# Fitting a minibinder to a GatB/Yqey family protein

The starting design is a minibinder of 69 residues, with helices joined by loops. It has no reliably predicted placement on its target, a GatB/Yqey family protein from the Bacteroidota/Chlorobiota group, so we cannot say which of its residues touch that protein. Every structure and outcome here is computed, and none comes from a binding measurement.

Target sequence: MSLKERIDQELKEAMKSGDKIRLNAIRSIRAALLEKEVSIRVGGKGELNEEQELEVLMGLAKRRRDAIEQFTAGNRPDLVETEAAELKVLEEYLPQQLSDEEVEAAIREIIAQTGATSMKEMGKVMGLAMKTLKGKADGGKVQNLVKSLLSA

Starting binder sequence: KSALELEVLRNAAESFIYYLPDGSLSRDEFVRGLRRMMLEFGLSDEEAAINEEEADDLYDLYRRYFAAR

Structure prediction before any mutation:
Amino acid sequence: MSLKERIDQELKEAMKSGDKIRLNAIRSIRAALLEKEVSIRVGGKGELNEEQELEVLMGLAKRRRDAIEQFTAGNRPDLVETEAAELKVLEEYLPQQLSDEEVEAAIREIIAQTGATSMKEMGKVMGLAMKTLKGKADGGKVQNLVKSLLSA
Amino acid sequence: KSALELEVLRNAAESFIYYLPDGSLSRDEFVRGLRRMMLEFGLSDEEAAINEEEADDLYDLYRRYFAAR
Repeated sequence: MSLKERIDQELKEAMKSGDKIRLNAIRSIRAALLEKEVSIRVGGKGELNEEQELEVLMGLAKRRRDAIEQFTAGNRPDLVETEAAELKVLEEYLPQQLSDEEVEAAIREIIAQTGATSMKEMGKVMGLAMKTLKGKADGGKVQNLVKSLLSA
Repeated sequence: KSALELEVLRNAAESFIYYLPDGSLSRDEFVRGLRRMMLEFGLSDEEAAINEEEADDLYDLYRRYFAAR
């Protein structure tokens, strides 16, 4: 079953069950996929490949994580709860997420492979980290950890 | 409509209402919007059919939802 077919099926199910959080989350995925498909179309219908689908999903997840951060800082736990619930639905469509320990181990290995010793090499390490961890970890978490490890 | 079909209709209506900004829709606008959403998300013409009694009940639900807010 393609992602598009899965999304259509799960929208119908969410509508019938009255699961409002799920409906809204999946609707946003469908809208974002359509928008991306239109943006890449050249002369006819373009179909997204798996990497492009993953990029759309990652972008949506980042938006939810950023909103959670803002609402936490603004002391709005009611809004955090809603965003977190929608993020959970989104994560069903992403690769299995790495634990904090797994992310750190992967970054330490990349640092060792590159020979990076300081923030001067931040870009090199981040490039490899983003490629290696694509869709499996929060990008902000990765960035902060790379900074921390290279600054020591 | 069967008990199951009525439950589906009510669930759809509550989902529609939850994401509306306010209670400003007329009855006709509300029913058309609800039916459009149901069809868009894959319910059949029969599943999305709304008779006059159902429309009145669901519009009342919609108006009460925003009156309580």

Each design makes one substitution in the template, meaning the best binder so far, and is compared with it. The starting design is the first template.

## The binder's helices and loop

The first design makes Y19Q in helix 1 of the binder, replacing a tyrosine whose contacts are unknown. With this substitution, binding would probably be compromised. The variant has no dependable placement either, so no contact explains the loss, and the template stays.

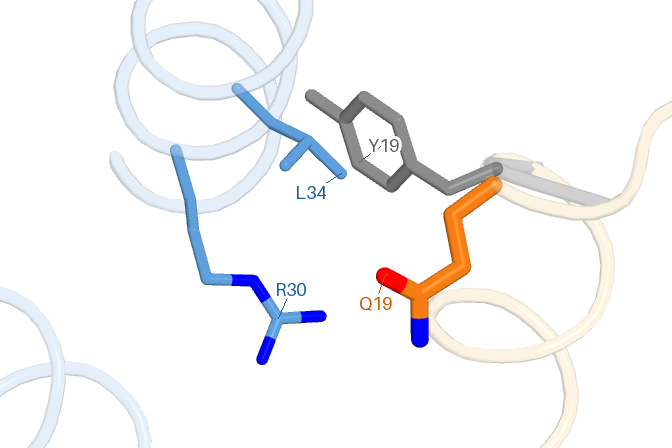
Y19Q near target R30 and L34, with the old binder laid onto the new pose, the old side chain gray, the new one orange and target residues blue. Throughout, dashed lines are the polar contacts of just the one model drawn; some don't hold up in repeat predictions, and the text doesn't count them.

Y19E exchanges the same tyrosine for a negatively charged glutamate. Introduced into the template, it produces a predicted loss in binding. The binder's position remains uncertain, and we cannot tell whether the charge finds a partner.

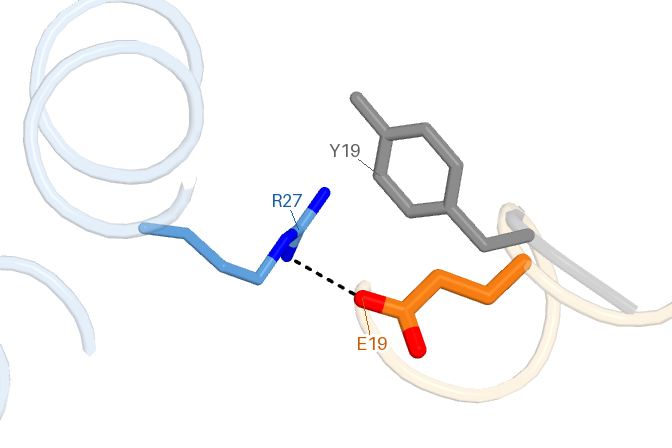
Y19E near target R27, with the old binder laid onto the new pose.

E47D shortens an acidic side chain in the binder's loop, again with no known contacts. In this model, it appears to leave the binder worse at binding. The charge is conserved, so reach or local backbone preference may matter, but there is no trustworthy complex in which to check.

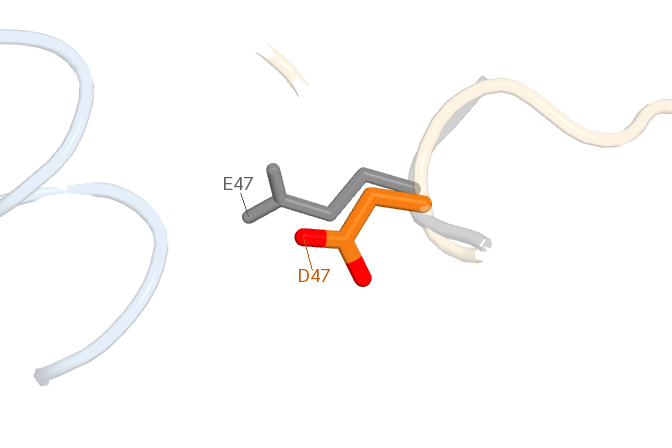
E47D, with no target residue close enough to be drawn.

E40Y puts an aromatic ring in place of a glutamate in binder helix 2, whose partners are likewise undefined. Compared with the template, it produces looser predicted binding. The placement is still unresolved, which leaves the cause open.

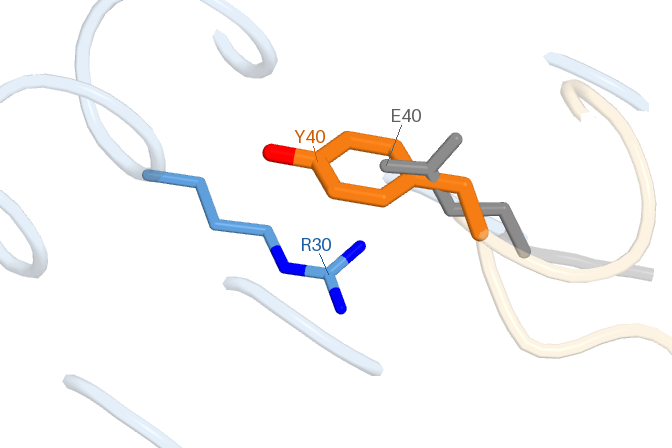
E40Y beside target R30.

F41L changes the next residue of helix 2, a phenylalanine with no assignable contacts, to leucine. With it, the modelled complex seems far more tightly bound. The binder now takes a definite position, with L41 resting against target D8, L11 and M15. A likely reason is that a compact, branched side chain fits this helical surface better than a broad, rigid ring. This design becomes the template.

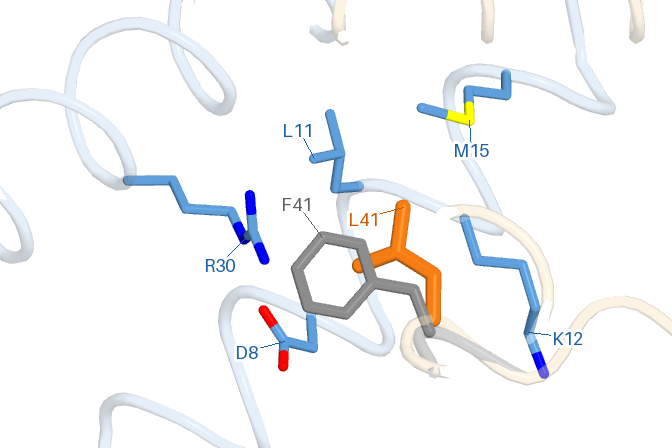
F41L among target D8, L11, K12, M15 and R30, with the old binder laid onto the new pose.

## The early turns of helix 1

N11D alters a binder asparagine that hydrogen bonds to the backbone of target M15 and lies against target M15 and L23. The prediction is a large regression from the template, and the binder loses its defined position. Aspartate has nearly the same shape as asparagine but lacks its hydrogen bond donor. It probably cannot keep the backbone bond, and it also brings a charge up to nonpolar side chains.

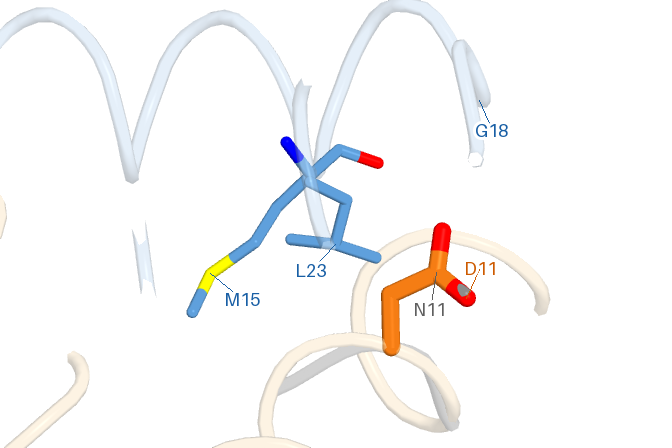
N11D near target M15, G18 and L23, with the variant laid onto the earlier pose.

E7A trims a binder glutamate that only grazes target G18. If it were made, binding would probably be severely compromised. No reliable complex emerges, and so slight a contact does not explain so large a loss. The negative charge may help attract a target surface rich in lysine and arginine.

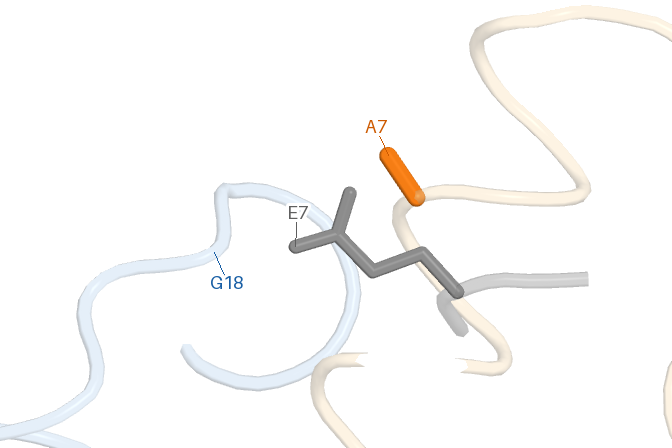
E7A beside target G18.

## The loop and the end of helix 2

L43F enlarges a binder loop residue that leans on target K12. Introduced into the template, it produces a predicted gain in binding. F43 keeps that contact and reaches target M15 and K16 as well, while the backbone of binder G42 gains a hydrogen bond to target K12. Lysine has a long hydrocarbon stem beneath its charge, and the ring plausibly covers these stems and the methionine better than leucine can. The template now carries F41L and L43F.

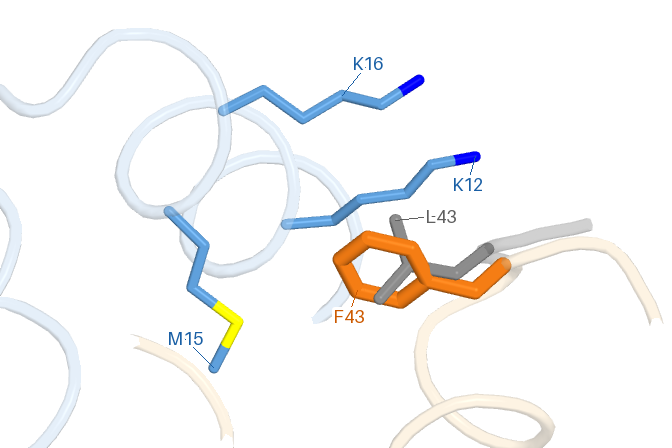
L43F with target K12, M15 and K16.

E47L replaces the binder's loop glutamate, which in this template forms a salt bridge with target K16. In this model, it appears to leave the binder far worse at binding. L47 makes no lasting contact, and the damage extends elsewhere: binder Y19 loses its hydrogen bond and packing with target R27, and binder E40 loses its salt bridge with target R30. The loop's charge pair may therefore help orient the whole binder.

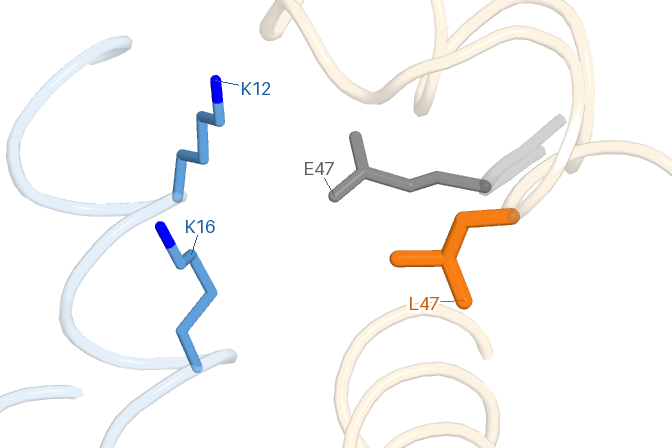
E47L with target K12 and K16.

L41E puts a charge where the binder's leucine nestles among target D8, L11, M15 and R30. Compared with the template, it produces much looser predicted binding, with no settled placement. Although target R30 is a possible partner, the carboxylate probably pays too much for shedding water beside target L11 and M15, and target D8 may repel it.

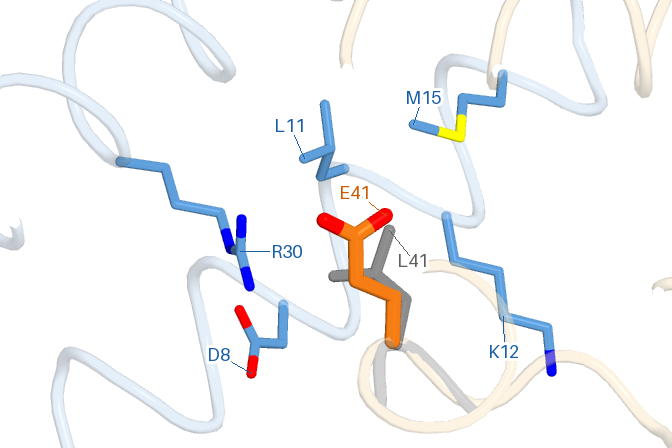
L41E among target D8, L11, K12, M15 and R30, with the variant laid onto the earlier pose.

E47I swaps the binder glutamate that pairs with target K16 for isoleucine. With it, the modelled complex seems far more loosely bound, and its arrangement becomes uncertain. Like leucine, isoleucine offers nothing to the lysine's charged tip, which suggests that nonpolar bulk cannot stand in for the salt bridge.

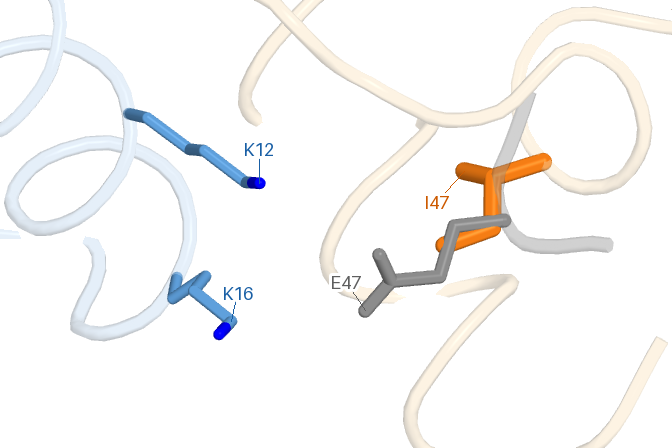
E47I with target K12 and K16.

F43H changes the binder ring that spans target K12, M15 and K16 to an imidazole. The computed result is a steep regression from the template, without a clear docking position. Histidine is aromatic but smaller and more polar than phenylalanine, so it is probably a poor cover for methionine and the lysine stems.

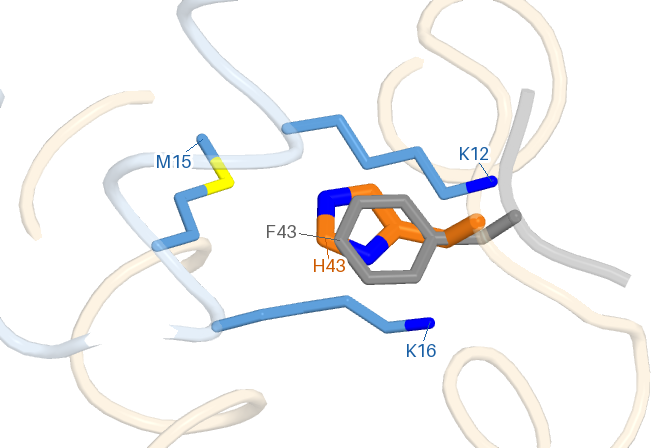
F43H near target K12, M15 and K16, with the variant laid onto the earlier pose.

L41Y places tyrosine at the binder position that touches target D8, L11, M15 and R30. With this substitution, binding would probably be badly compromised. The binder can no longer be placed reliably. Tyrosine here and phenylalanine in the starting design both fare far worse than leucine, suggesting that the site has little room for a ring.

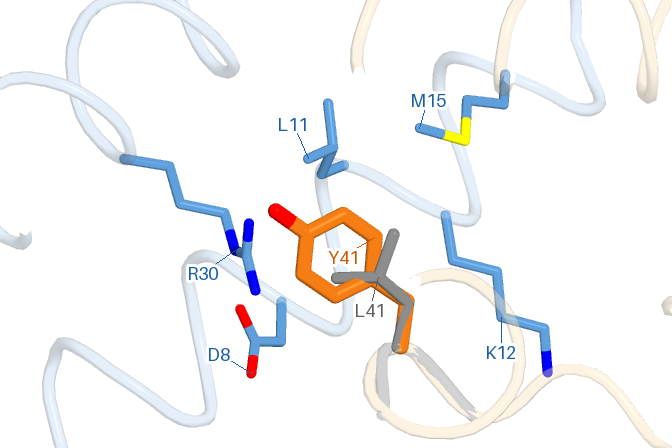
L41Y among target D8, L11, K12, M15 and R30, with the variant laid onto the earlier pose.

## Around the flanks of the interface

Y19N shortens the binder tyrosine, which now hydrogen bonds to the backbone of target R27 and lies along target R27, R30 and A31. Introduced into the template, it produces essentially no net change in predicted binding. N19 touches only target A31. Binder S15 also loses its hydrogen bond to target R27, and binder Y18 loses contact with target S28 and A31. The contacts do not explain the tie, though they may simply contribute little. The template keeps Y19.

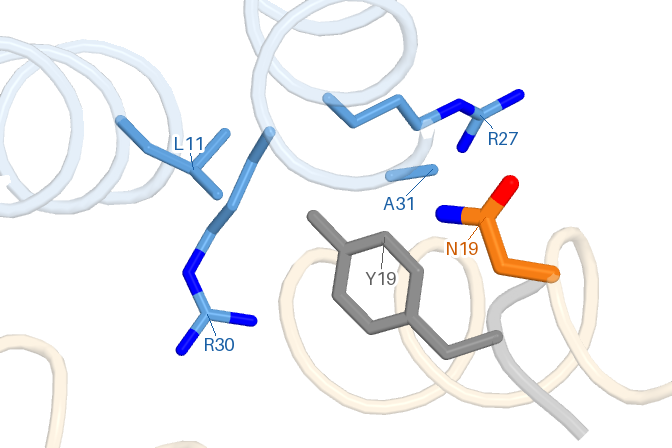
Y19N with target L11, R27, R30 and A31.

E47K reverses the charge of the binder residue bridged to target K16. In this model, it appears to leave the binder much worse at binding, with no well-defined complex. An attraction has presumably become a repulsion between lysines, consistent with the losses for leucine and isoleucine.

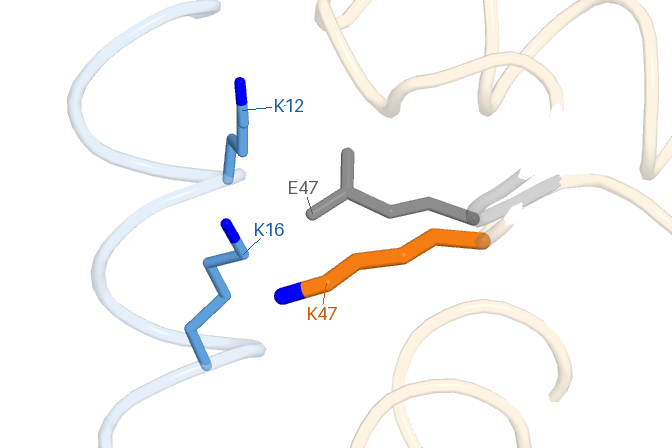
E47K near target K12 and K16, with the variant laid onto the earlier pose.

E14V replaces a glutamate of binder helix 1 that just brushes target K20 and R27. Compared with the template, it produces far looser predicted binding, and the placement becomes unreliable. Direct contact explains little here. The glutamate may attract these basic residues at a distance, and valine, which branches close to the backbone, is also less suited to a helix.

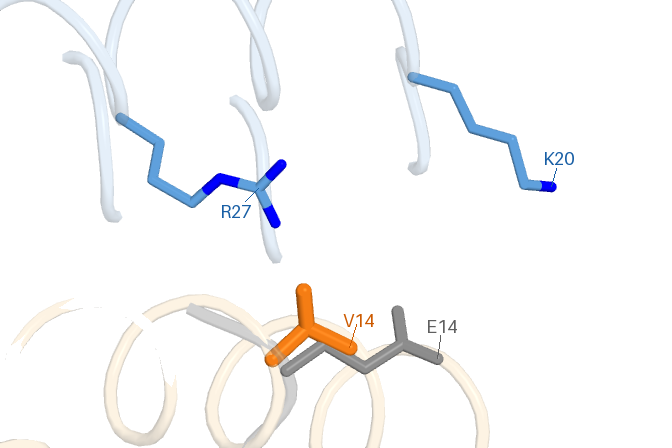
E14V with target K20 and R27.

## The surface from target M15 to R30

F43Q substitutes a flexible amide for the binder ring lying over target K12, M15 and K16. With it, the modelled complex seems much more loosely bound and has no dependable geometry. Read alongside leucine and histidine, this suggests that the position needs a surface that is both broad and nonpolar.

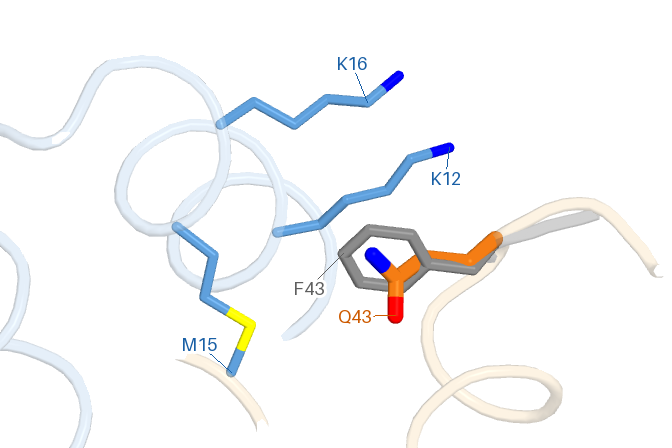
F43Q near target K12, M15 and K16, with the variant laid onto the earlier pose.

A12W puts tryptophan where a small alanine of binder helix 1 meets target M15. The prediction is a major regression from the template, and the binder finds no definite seat. Alanine probably lets the helix approach the target closely, leaving too little space for an indole ring.

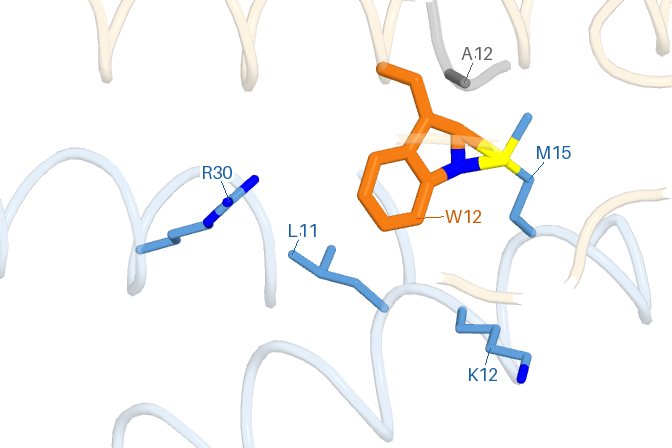
A12W with target L11, K12, M15 and R30.

Y19E is now made in the template carrying F41L and L43F, where the tyrosine bonds to the backbone of target R27 and contacts target R27, R30 and A31. With this substitution, binding would probably be improved. E19 keeps the contact with target A31 and forms a salt bridge with target R30. Since neutral asparagine only ties with tyrosine, the charge pair is the likely source of the gain. The same substitution is unfavorable in the starting design, perhaps because a salt bridge helps only when the rest of the interface holds its partners together. Y19E is carried forward.

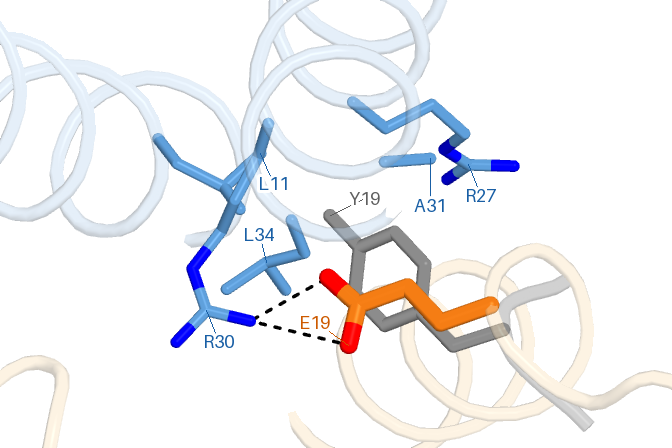
Y19E with target L11, R27, R30, A31 and L34.

## The whole interface

The best design overall combines F41L, L43F and Y19E. It is predicted to bind far better than the starting design, and its interface is modelled with confidence.

Final binder sequence: KSALELEVLRNAAESFIYELPDGSLSRDEFVRGLRRMMLELGFSDEEAAINEEEADDLYDLYRRYFAAR

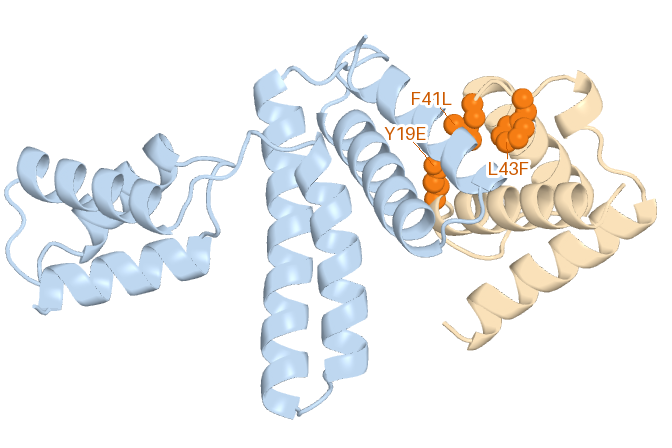
The final complex, with the target pale blue, the binder pale orange and the side chains changed by Y19E, F41L and L43F as orange spheres.

The predictions favor a closely fitted nonpolar center around target M15. On the binder, that means leucine at 41, phenylalanine at 43 and a small residue such as alanine at 12, with V8 alongside. Shape matters as well as hydrophobicity, since leucine and phenylalanine rank in opposite orders at 41 and 43. Next to this center, binder N11 supplies a neutral amide that hydrogen bonds to the backbone of target M15 and to target K20.

Around the center, the predictions favor glutamates facing the target's basic residues. In the final model, binder E7 pairs with target K20, binder E47 with target K16, and binder E19 and E40 with target R30. Binder E14 also appears worth keeping despite its slight contact. Binder S15 and Y18 meet the target helix around R27, though their own side chains are never varied.

The binder changes to avoid, according to these predictions, are an aromatic ring or an acid at 41, polar residues at 43, great bulk at 12, an acid at 11, and removal of the negative charge at 7, 14, 40 or 47. Position 19 is more tolerant, and glutamate is its best tested residue once the nonpolar center fits.